Scientist: What is the target?

Colleague: A rhodanese domain-containing protein, or possibly one domain of it. Its site combines a helical surface, bearing hydrophobic and acidic side chains, with neighbouring loops. The structures and outcomes we discuss are a structural model's predictions, plausible but unconfirmed by measurement.

Scientist: Here is the target sequence: MGNISSINKVNYAYVQKCISNANEKILLINTLDYDKQECLIKNTITASNEEEIINKYLKGNKSIKILIYGENCSDNKVISKYNQLYKLGFINLYVYLGGIFEWLLLQDIYGDDEFPTTSKIIDLLKYGGHTKIIK

And this is the starting design, a 69-residue minibinder: MRRPIVFSKEERERAASLLTAHGGDPDAWYEALMEYLASRPELREYSDDPEELVDAFFDDIRRRRRARQ

The predicted pose of the binder on its target:
Amino acid sequence: MGNISSINKVNYAYVQKCISNANEKILLINTLDYDKQECLIKNTITASNEEEIINKYLKGNKSIKILIYGENCSDNKVISKYNQLYKLGFINLYVYLGGIFEWLLLQDIYGDDEFPTTSKIIDLLKYGGHTKIIK
Amino acid sequence: MRRPIVFSKEERERAASLLTAHGGDPDAWYEALMEYLASRPELREYSDDPEELVDAFFDDIRRRRRARQ
């Protein structure tokens, strides 16, 4: 338990479904740096609000669905966050490995309605990290 | 010549499908994207350097996003 192969991984379509499902409470959290919180997948809990919200559910409903994403699939903070929450007793955890980078690329093609975010951003390479993609 | 390259929706959709085929991994995708763009004969007229074509691809994205602003 706790190795990478046992982690519940989801694709972008699952995230779209979670966002559109008004009947199910879902916590969408991110591992982006503090200075990269301006543009998040719609309904994402900001990093500054995360601890308060998680602590509320920690004392109540640990079966709440929590979906975790980072910058892209190389963002190791996602796995660390998953393991942290798992050790706290949360049982309904999911990881979107494509992250905000994949989401923004798909948004450019299919539009804001299908890939909503909390704000608009011009340069999606900001979320590519230290990859070869950048110059 | 430094004319902006405008990428078709088909080309952009192919680029996105390459990312998902590589599990959202930007490094693996970067390699696949370079190969794809370099394989397009019509793009060779702008550059024979795959890295410049990828730069142009992202410049085109930035132009589209700025225009929607």

How do they meet?

Colleague: The binder's first, second and fourth helices face the target's F101 to Y110 and the loops around C73 and I122. Every residue we number above 69 belongs to the target, and the rest to the binder. Each round is compared with the template, the best design so far.

Scientist: What happens with L to M at position 19 and R to S at position 64?

Colleague: The pair ranks lower. In the first helix, methionine keeps leucine's contacts with the target's F101, E102 and L105. In the fourth, arginine grazes the target's D108, whereas serine makes no steady contact. Losing positive charge near that aspartate may matter, but the edits cannot be separated.

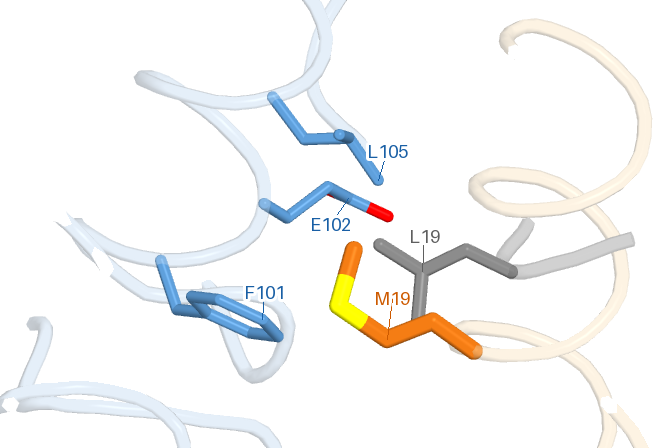
L to M at position 19 beside the target's F101, E102 and L105, with the old side chain gray, the new one orange and target residues blue. Each close-up shows one of several predicted models, with close polar atoms joined by dashes; a bond that most other predictions lack is treated as absent in the text.

Scientist: And G to M at position 24, with R to Q at position 62?

Colleague: That design ranks far lower, and the model cannot place it reliably. The loop glycine lies just within reach of the target's N72, C73, G98 and E102, so methionine might crowd them. Glutamine also cannot reproduce the salt bridge from R62, in the fourth helix, to the target's D123. Either edit could contribute.

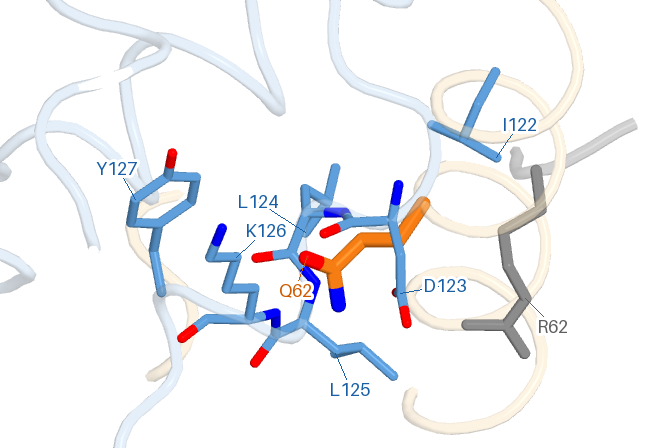
R to Q at position 62, laid onto the earlier design's pose, near the target's I122 to Y127.

Scientist: What about E to R at position 13 and F to A at position 58?

Colleague: The rank hardly moves. In the first helix, position 13 trades the target's Y110 for I109. In the fourth, phenylalanine rests against L124, L125 and I133, while alanine only brushes L125. Other contacts shift too, with new salt bridges from E51 to K132 and R65 to D108, so gains may offset losses.

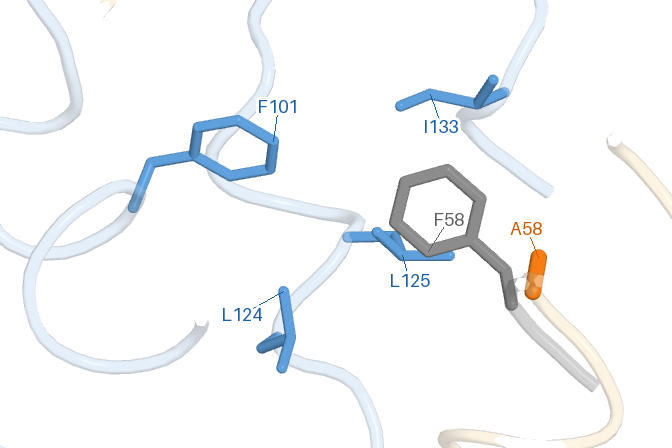
F to A at position 58, with the target's F101, L124, L125 and I133.

Scientist: How does D to E at position 27 fare?

Colleague: It ties with the template, more or less. This second-helix residue touches the target's T131 either way, and the longer side chain keeps the same charge.

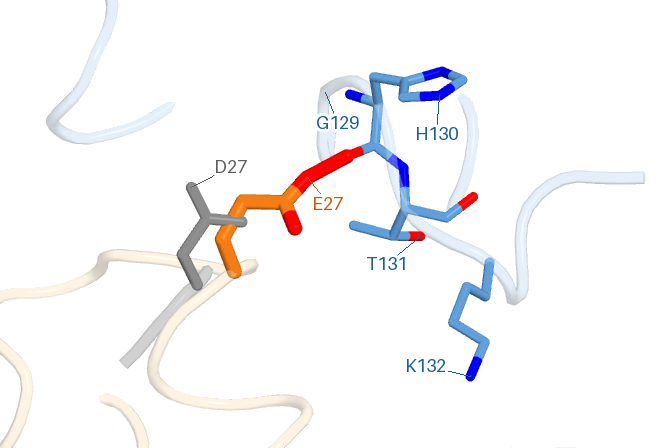
D to E at position 27 near the target's G129 to K132.

Scientist: And D to N at position 25?

Colleague: Again, the ranking is about the same. The loop residue still lies against the target's C73, suggesting that its charge is dispensable. F58 loses contact with the target's I133 without evident cost.

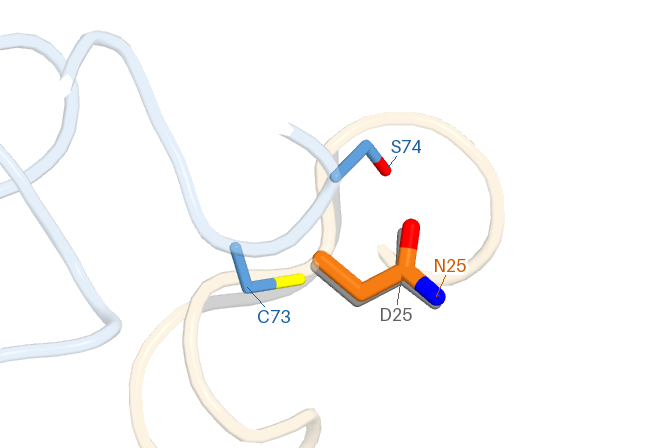
D to N at position 25 beside the target's C73 and S74.

Scientist: What does R to H at position 64 do?

Colleague: It underperforms in silico. Both side chains only skim the target's D108, so the contacts explain little. Histidine is shorter and mostly neutral, which may weaken attraction to the aspartate. That would also fit the earlier design containing serine here.

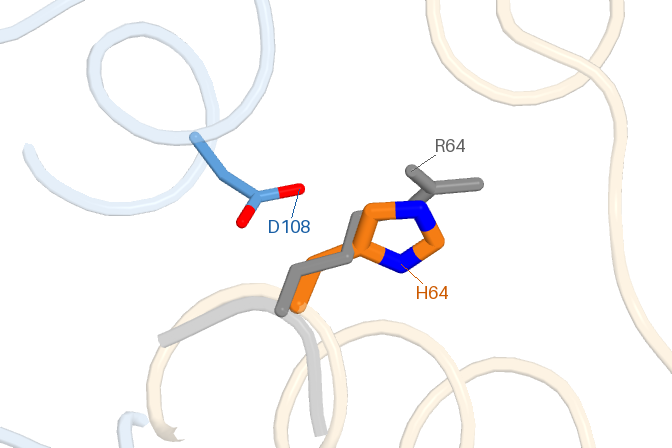
R to H at position 64 near the target's D108.

Scientist: How about E to Q at position 13?

Colleague: There is no real change in rank. Glutamate leans on the target's Y110, while glutamine makes only glancing contact with I109 and Y110. The negative charge seems unnecessary here.

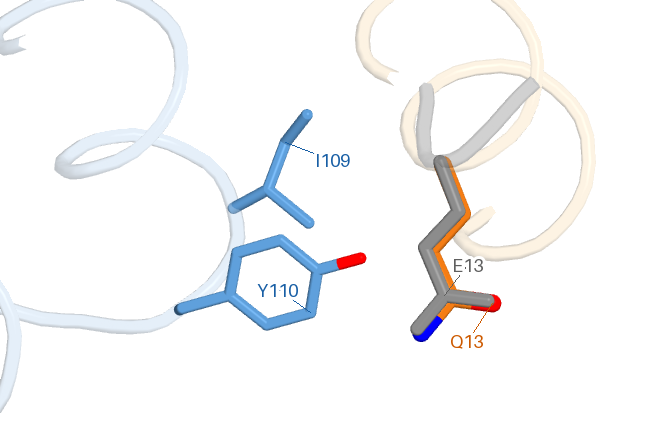
E to Q at position 13, with the target's I109 and Y110.

Scientist: And R to Y at position 12?

Colleague: Tyrosine ranks lower. It preserves this first-helix position's contact with the target's I109 but loses the salt bridge to D108, as does I61 its contact with that aspartate. R65 picks up a bridge to D108, apparently without making up the difference.

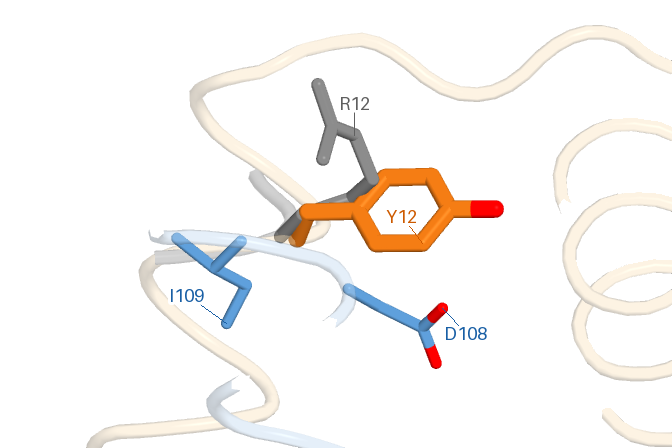
R to Y at position 12 beside the target's D108 and I109.

Scientist: What comes of A to V at position 16?

Colleague: It outperforms the template in silico and takes its place. Alanine, in the first helix, scarcely reaches the target's L105, L106 and I109, while valine nestles against them. Its extra methyl groups probably fill a hydrophobic gap. Nearby, R12 gains a hydrogen bond to the backbone of D108, and E13 now meets I109.

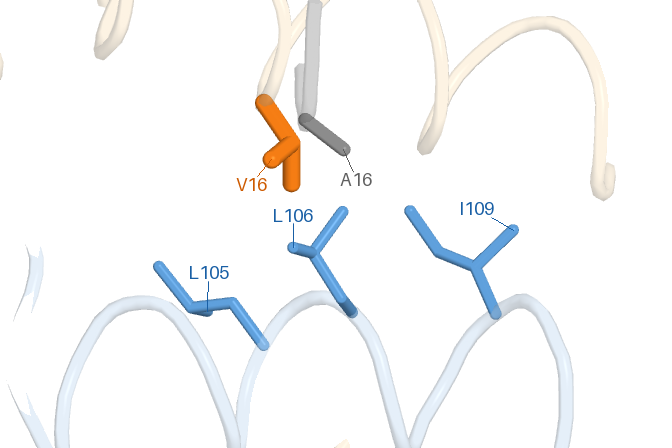
A to V at position 16, with the target's L105, L106 and I109.

Scientist: With V16 in place, what about I to L at position 61?

Colleague: The result is a lower rank. Either isomer touches the target's D108 from the fourth helix. With leucine, however, R12 and R64 lose their salt bridges to D108, while R65 gains one. The different branching may disturb how the arginines gather around that aspartate.

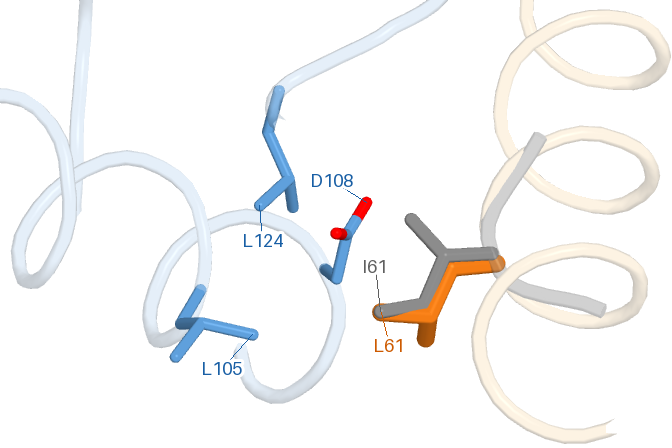
I to L at position 61 near the target's L105, D108 and L124.

Scientist: And E to I at position 13, together with P to L at position 26?

Colleague: This pair ranks higher, and both edits enter the template. Isoleucine gives up glutamate's hydrogen bond to the target's Y110 but offers a nonpolar surface to I109 and Y110. In the second helix, leucine retains proline's contacts with N72, F101 and G128, adds C73, and hydrogen-bonds to S74 through its backbone. Unlike proline, it has an amide hydrogen to donate. Y30 also gains a hydrogen bond to the backbone of G128, while F58 shifts from L124 and I133 to F101. Neither edit can take sole credit.

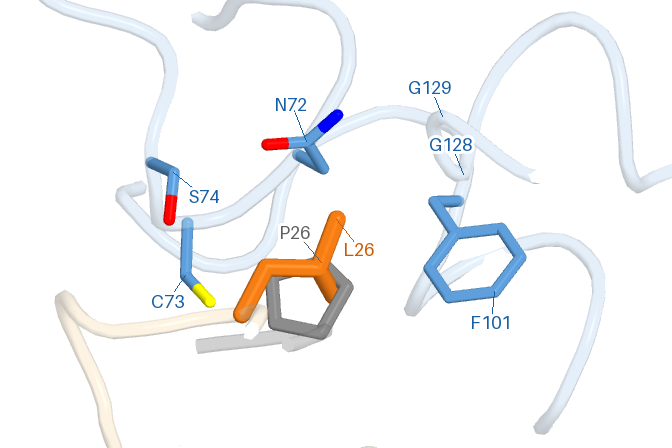
P to L at position 26, with the target's N72, C73, S74, F101 and G128.

Scientist: Does D to S at position 25 change anything?

Colleague: The design stays roughly level with the new template. Both residues sit at the fringe of the target's C73 and S74. As with asparagine, a neutral polar side chain seems acceptable.

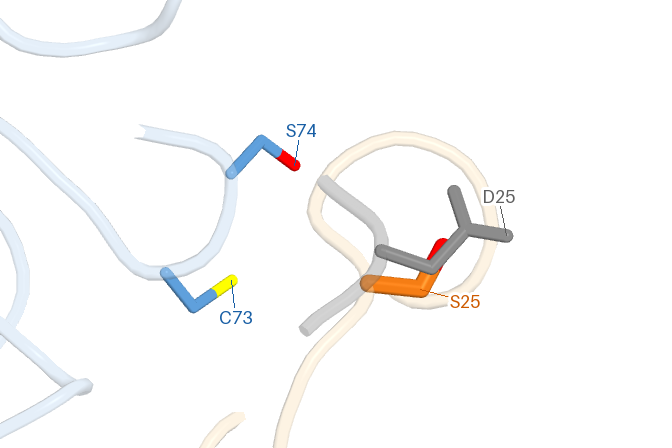
D to S at position 25 beside the target's C73 and S74.

Scientist: What about R to H at position 62?

Colleague: Its rank is essentially unchanged. Histidine loses the salt bridge to the target's D123 but still touches it and I122. It also reaches L125 and hydrogen-bonds to the backbone of L124, which might compensate.

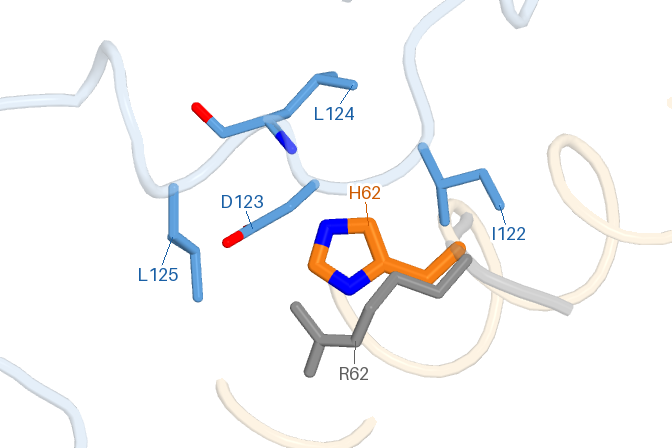
R to H at position 62 near the target's I122 to L125.

Scientist: And L to N at position 19, with D to E at position 27?

Colleague: Together they underperform in silico. Leucine rests on the target's E102, whereas asparagine only brushes it and its surroundings. Position 27 goes from no steady contact to a salt bridge with K132, but Y30 loses its hydrogen bond to G128. The edit at 27 is neutral alone on the starting design, so I suspect the polar asparagine, though it is not isolated.

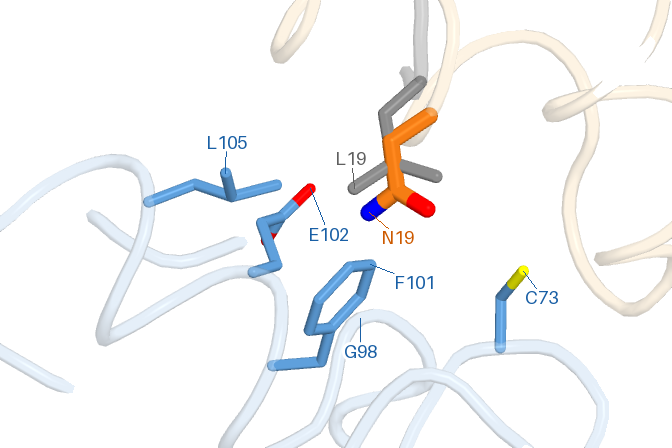
L to N at position 19, with the target's C73, G98, F101, E102 and L105.

Scientist: How does F to L at position 58 turn out?

Colleague: It ranks far lower. Leucine keeps the target's L125 but exchanges F101 for I133. Elsewhere, L26 loses C73 and its hydrogen bond to S74, and K9 leaves I109. This template may rely on the ring to seat the binder. Size alone is no explanation, since alanine is tolerated here on the starting design, alongside another edit.

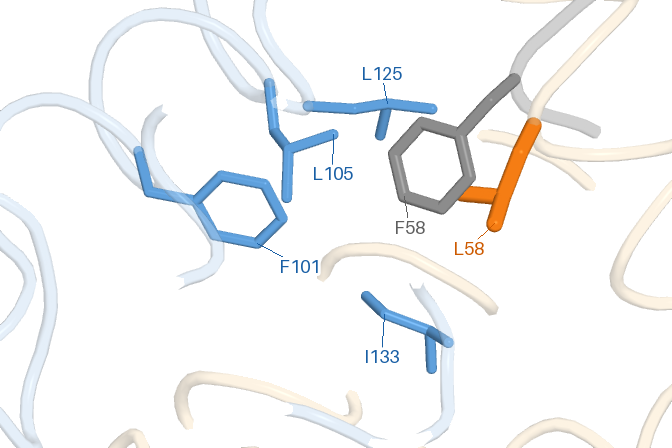
F to L at position 58 near the target's F101, L105, L125 and I133.

Scientist: What about V to T at position 6?

Colleague: It makes no appreciable difference to the rank. The two side chains are similar in shape, and neither steadily contacts the target from this loop.

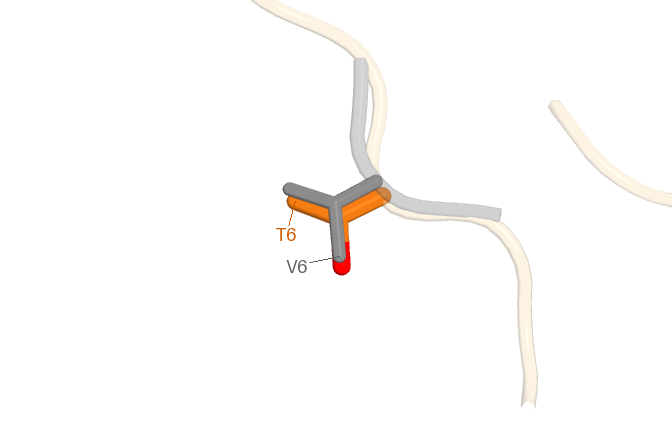
V to T at position 6, with no target residue close enough to be drawn.

Scientist: And L to I at position 26?

Colleague: The two rank about equally. Isoleucine keeps the target's N72, C73 and F101, trades G128 for closer contact with S74, and preserves the backbone hydrogen bond. Either branching pattern appears to fit.

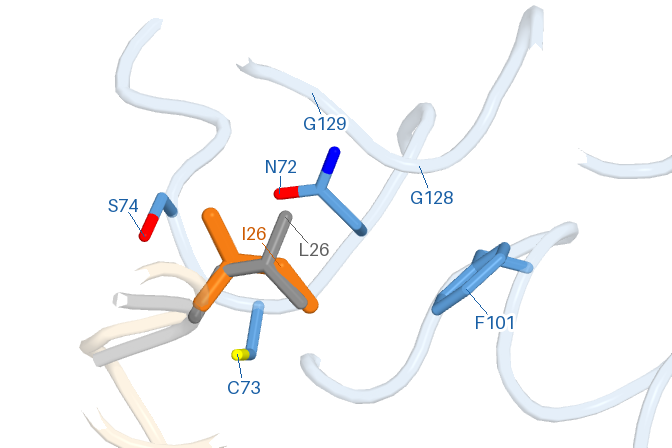
L to I at position 26, with the target's N72, C73, S74, F101 and G128.

Scientist: What happens with R to E at position 62?

Colleague: The ranking holds about steady. Glutamate still lies against the target's I122, although the salt bridge gives way to a like charge near D123. With the histidine result, this suggests the bridge is dispensable. It also shifts suspicion toward methionine at 24 in the earlier pair, without proving it responsible.

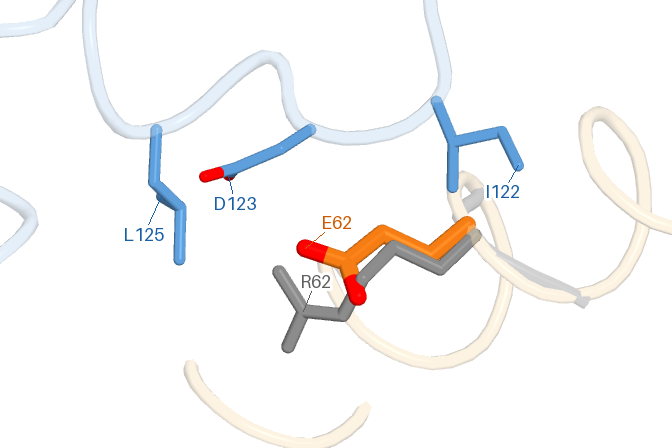
R to E at position 62 near the target's I122, D123 and L125.

Scientist: Which design is best overall?

Colleague: The one carrying I13, V16 and L26. It ranks far higher than the start, and its interface is predicted with confidence. Its sequence is: MRRPIVFSKEERIRAVSLLTAHGGDLDAWYEALMEYLASRPELREYSDDPEELVDAFFDDIRRRRRARQ

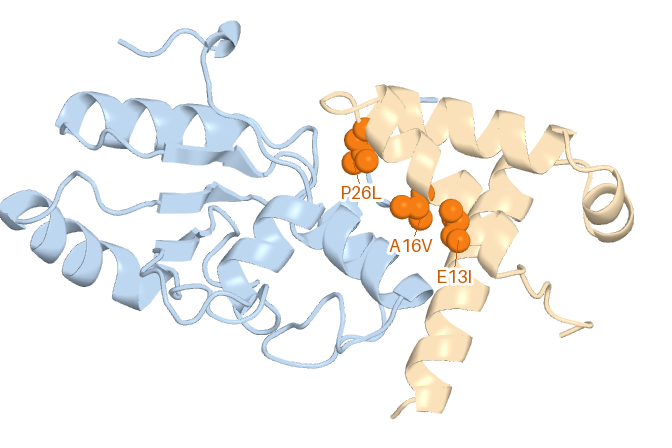
The whole final complex, with the target pale blue, the binder pale orange and side chains that differ from the start as orange spheres.

Scientist: So what does this target want from a binder?

Colleague: The predictions favor nonpolar side chains along its helical surface: valine at 16 against L105, L106 and I109, and isoleucine at 13 against I109 and Y110. The latter's benefit appears only together with leucine at 26, where an aliphatic residue meets F101 and leaves the backbone free to bond to S74. F58 is favored against F101 and L125, and around D108 the preference is for arginines at 12 and 64 with isoleucine at 61. W29, Y30 and R65 also contribute modelled contacts, though no edit tests them.

Positions 6, 25 and 62 look tolerant, as does a longer acid at 27. The predictions argue against leucine at 58 or 61 and against replacing R12 or R64. Less certainly, because those edits come in pairs, they discourage bulk at 24 and a polar side chain at 19.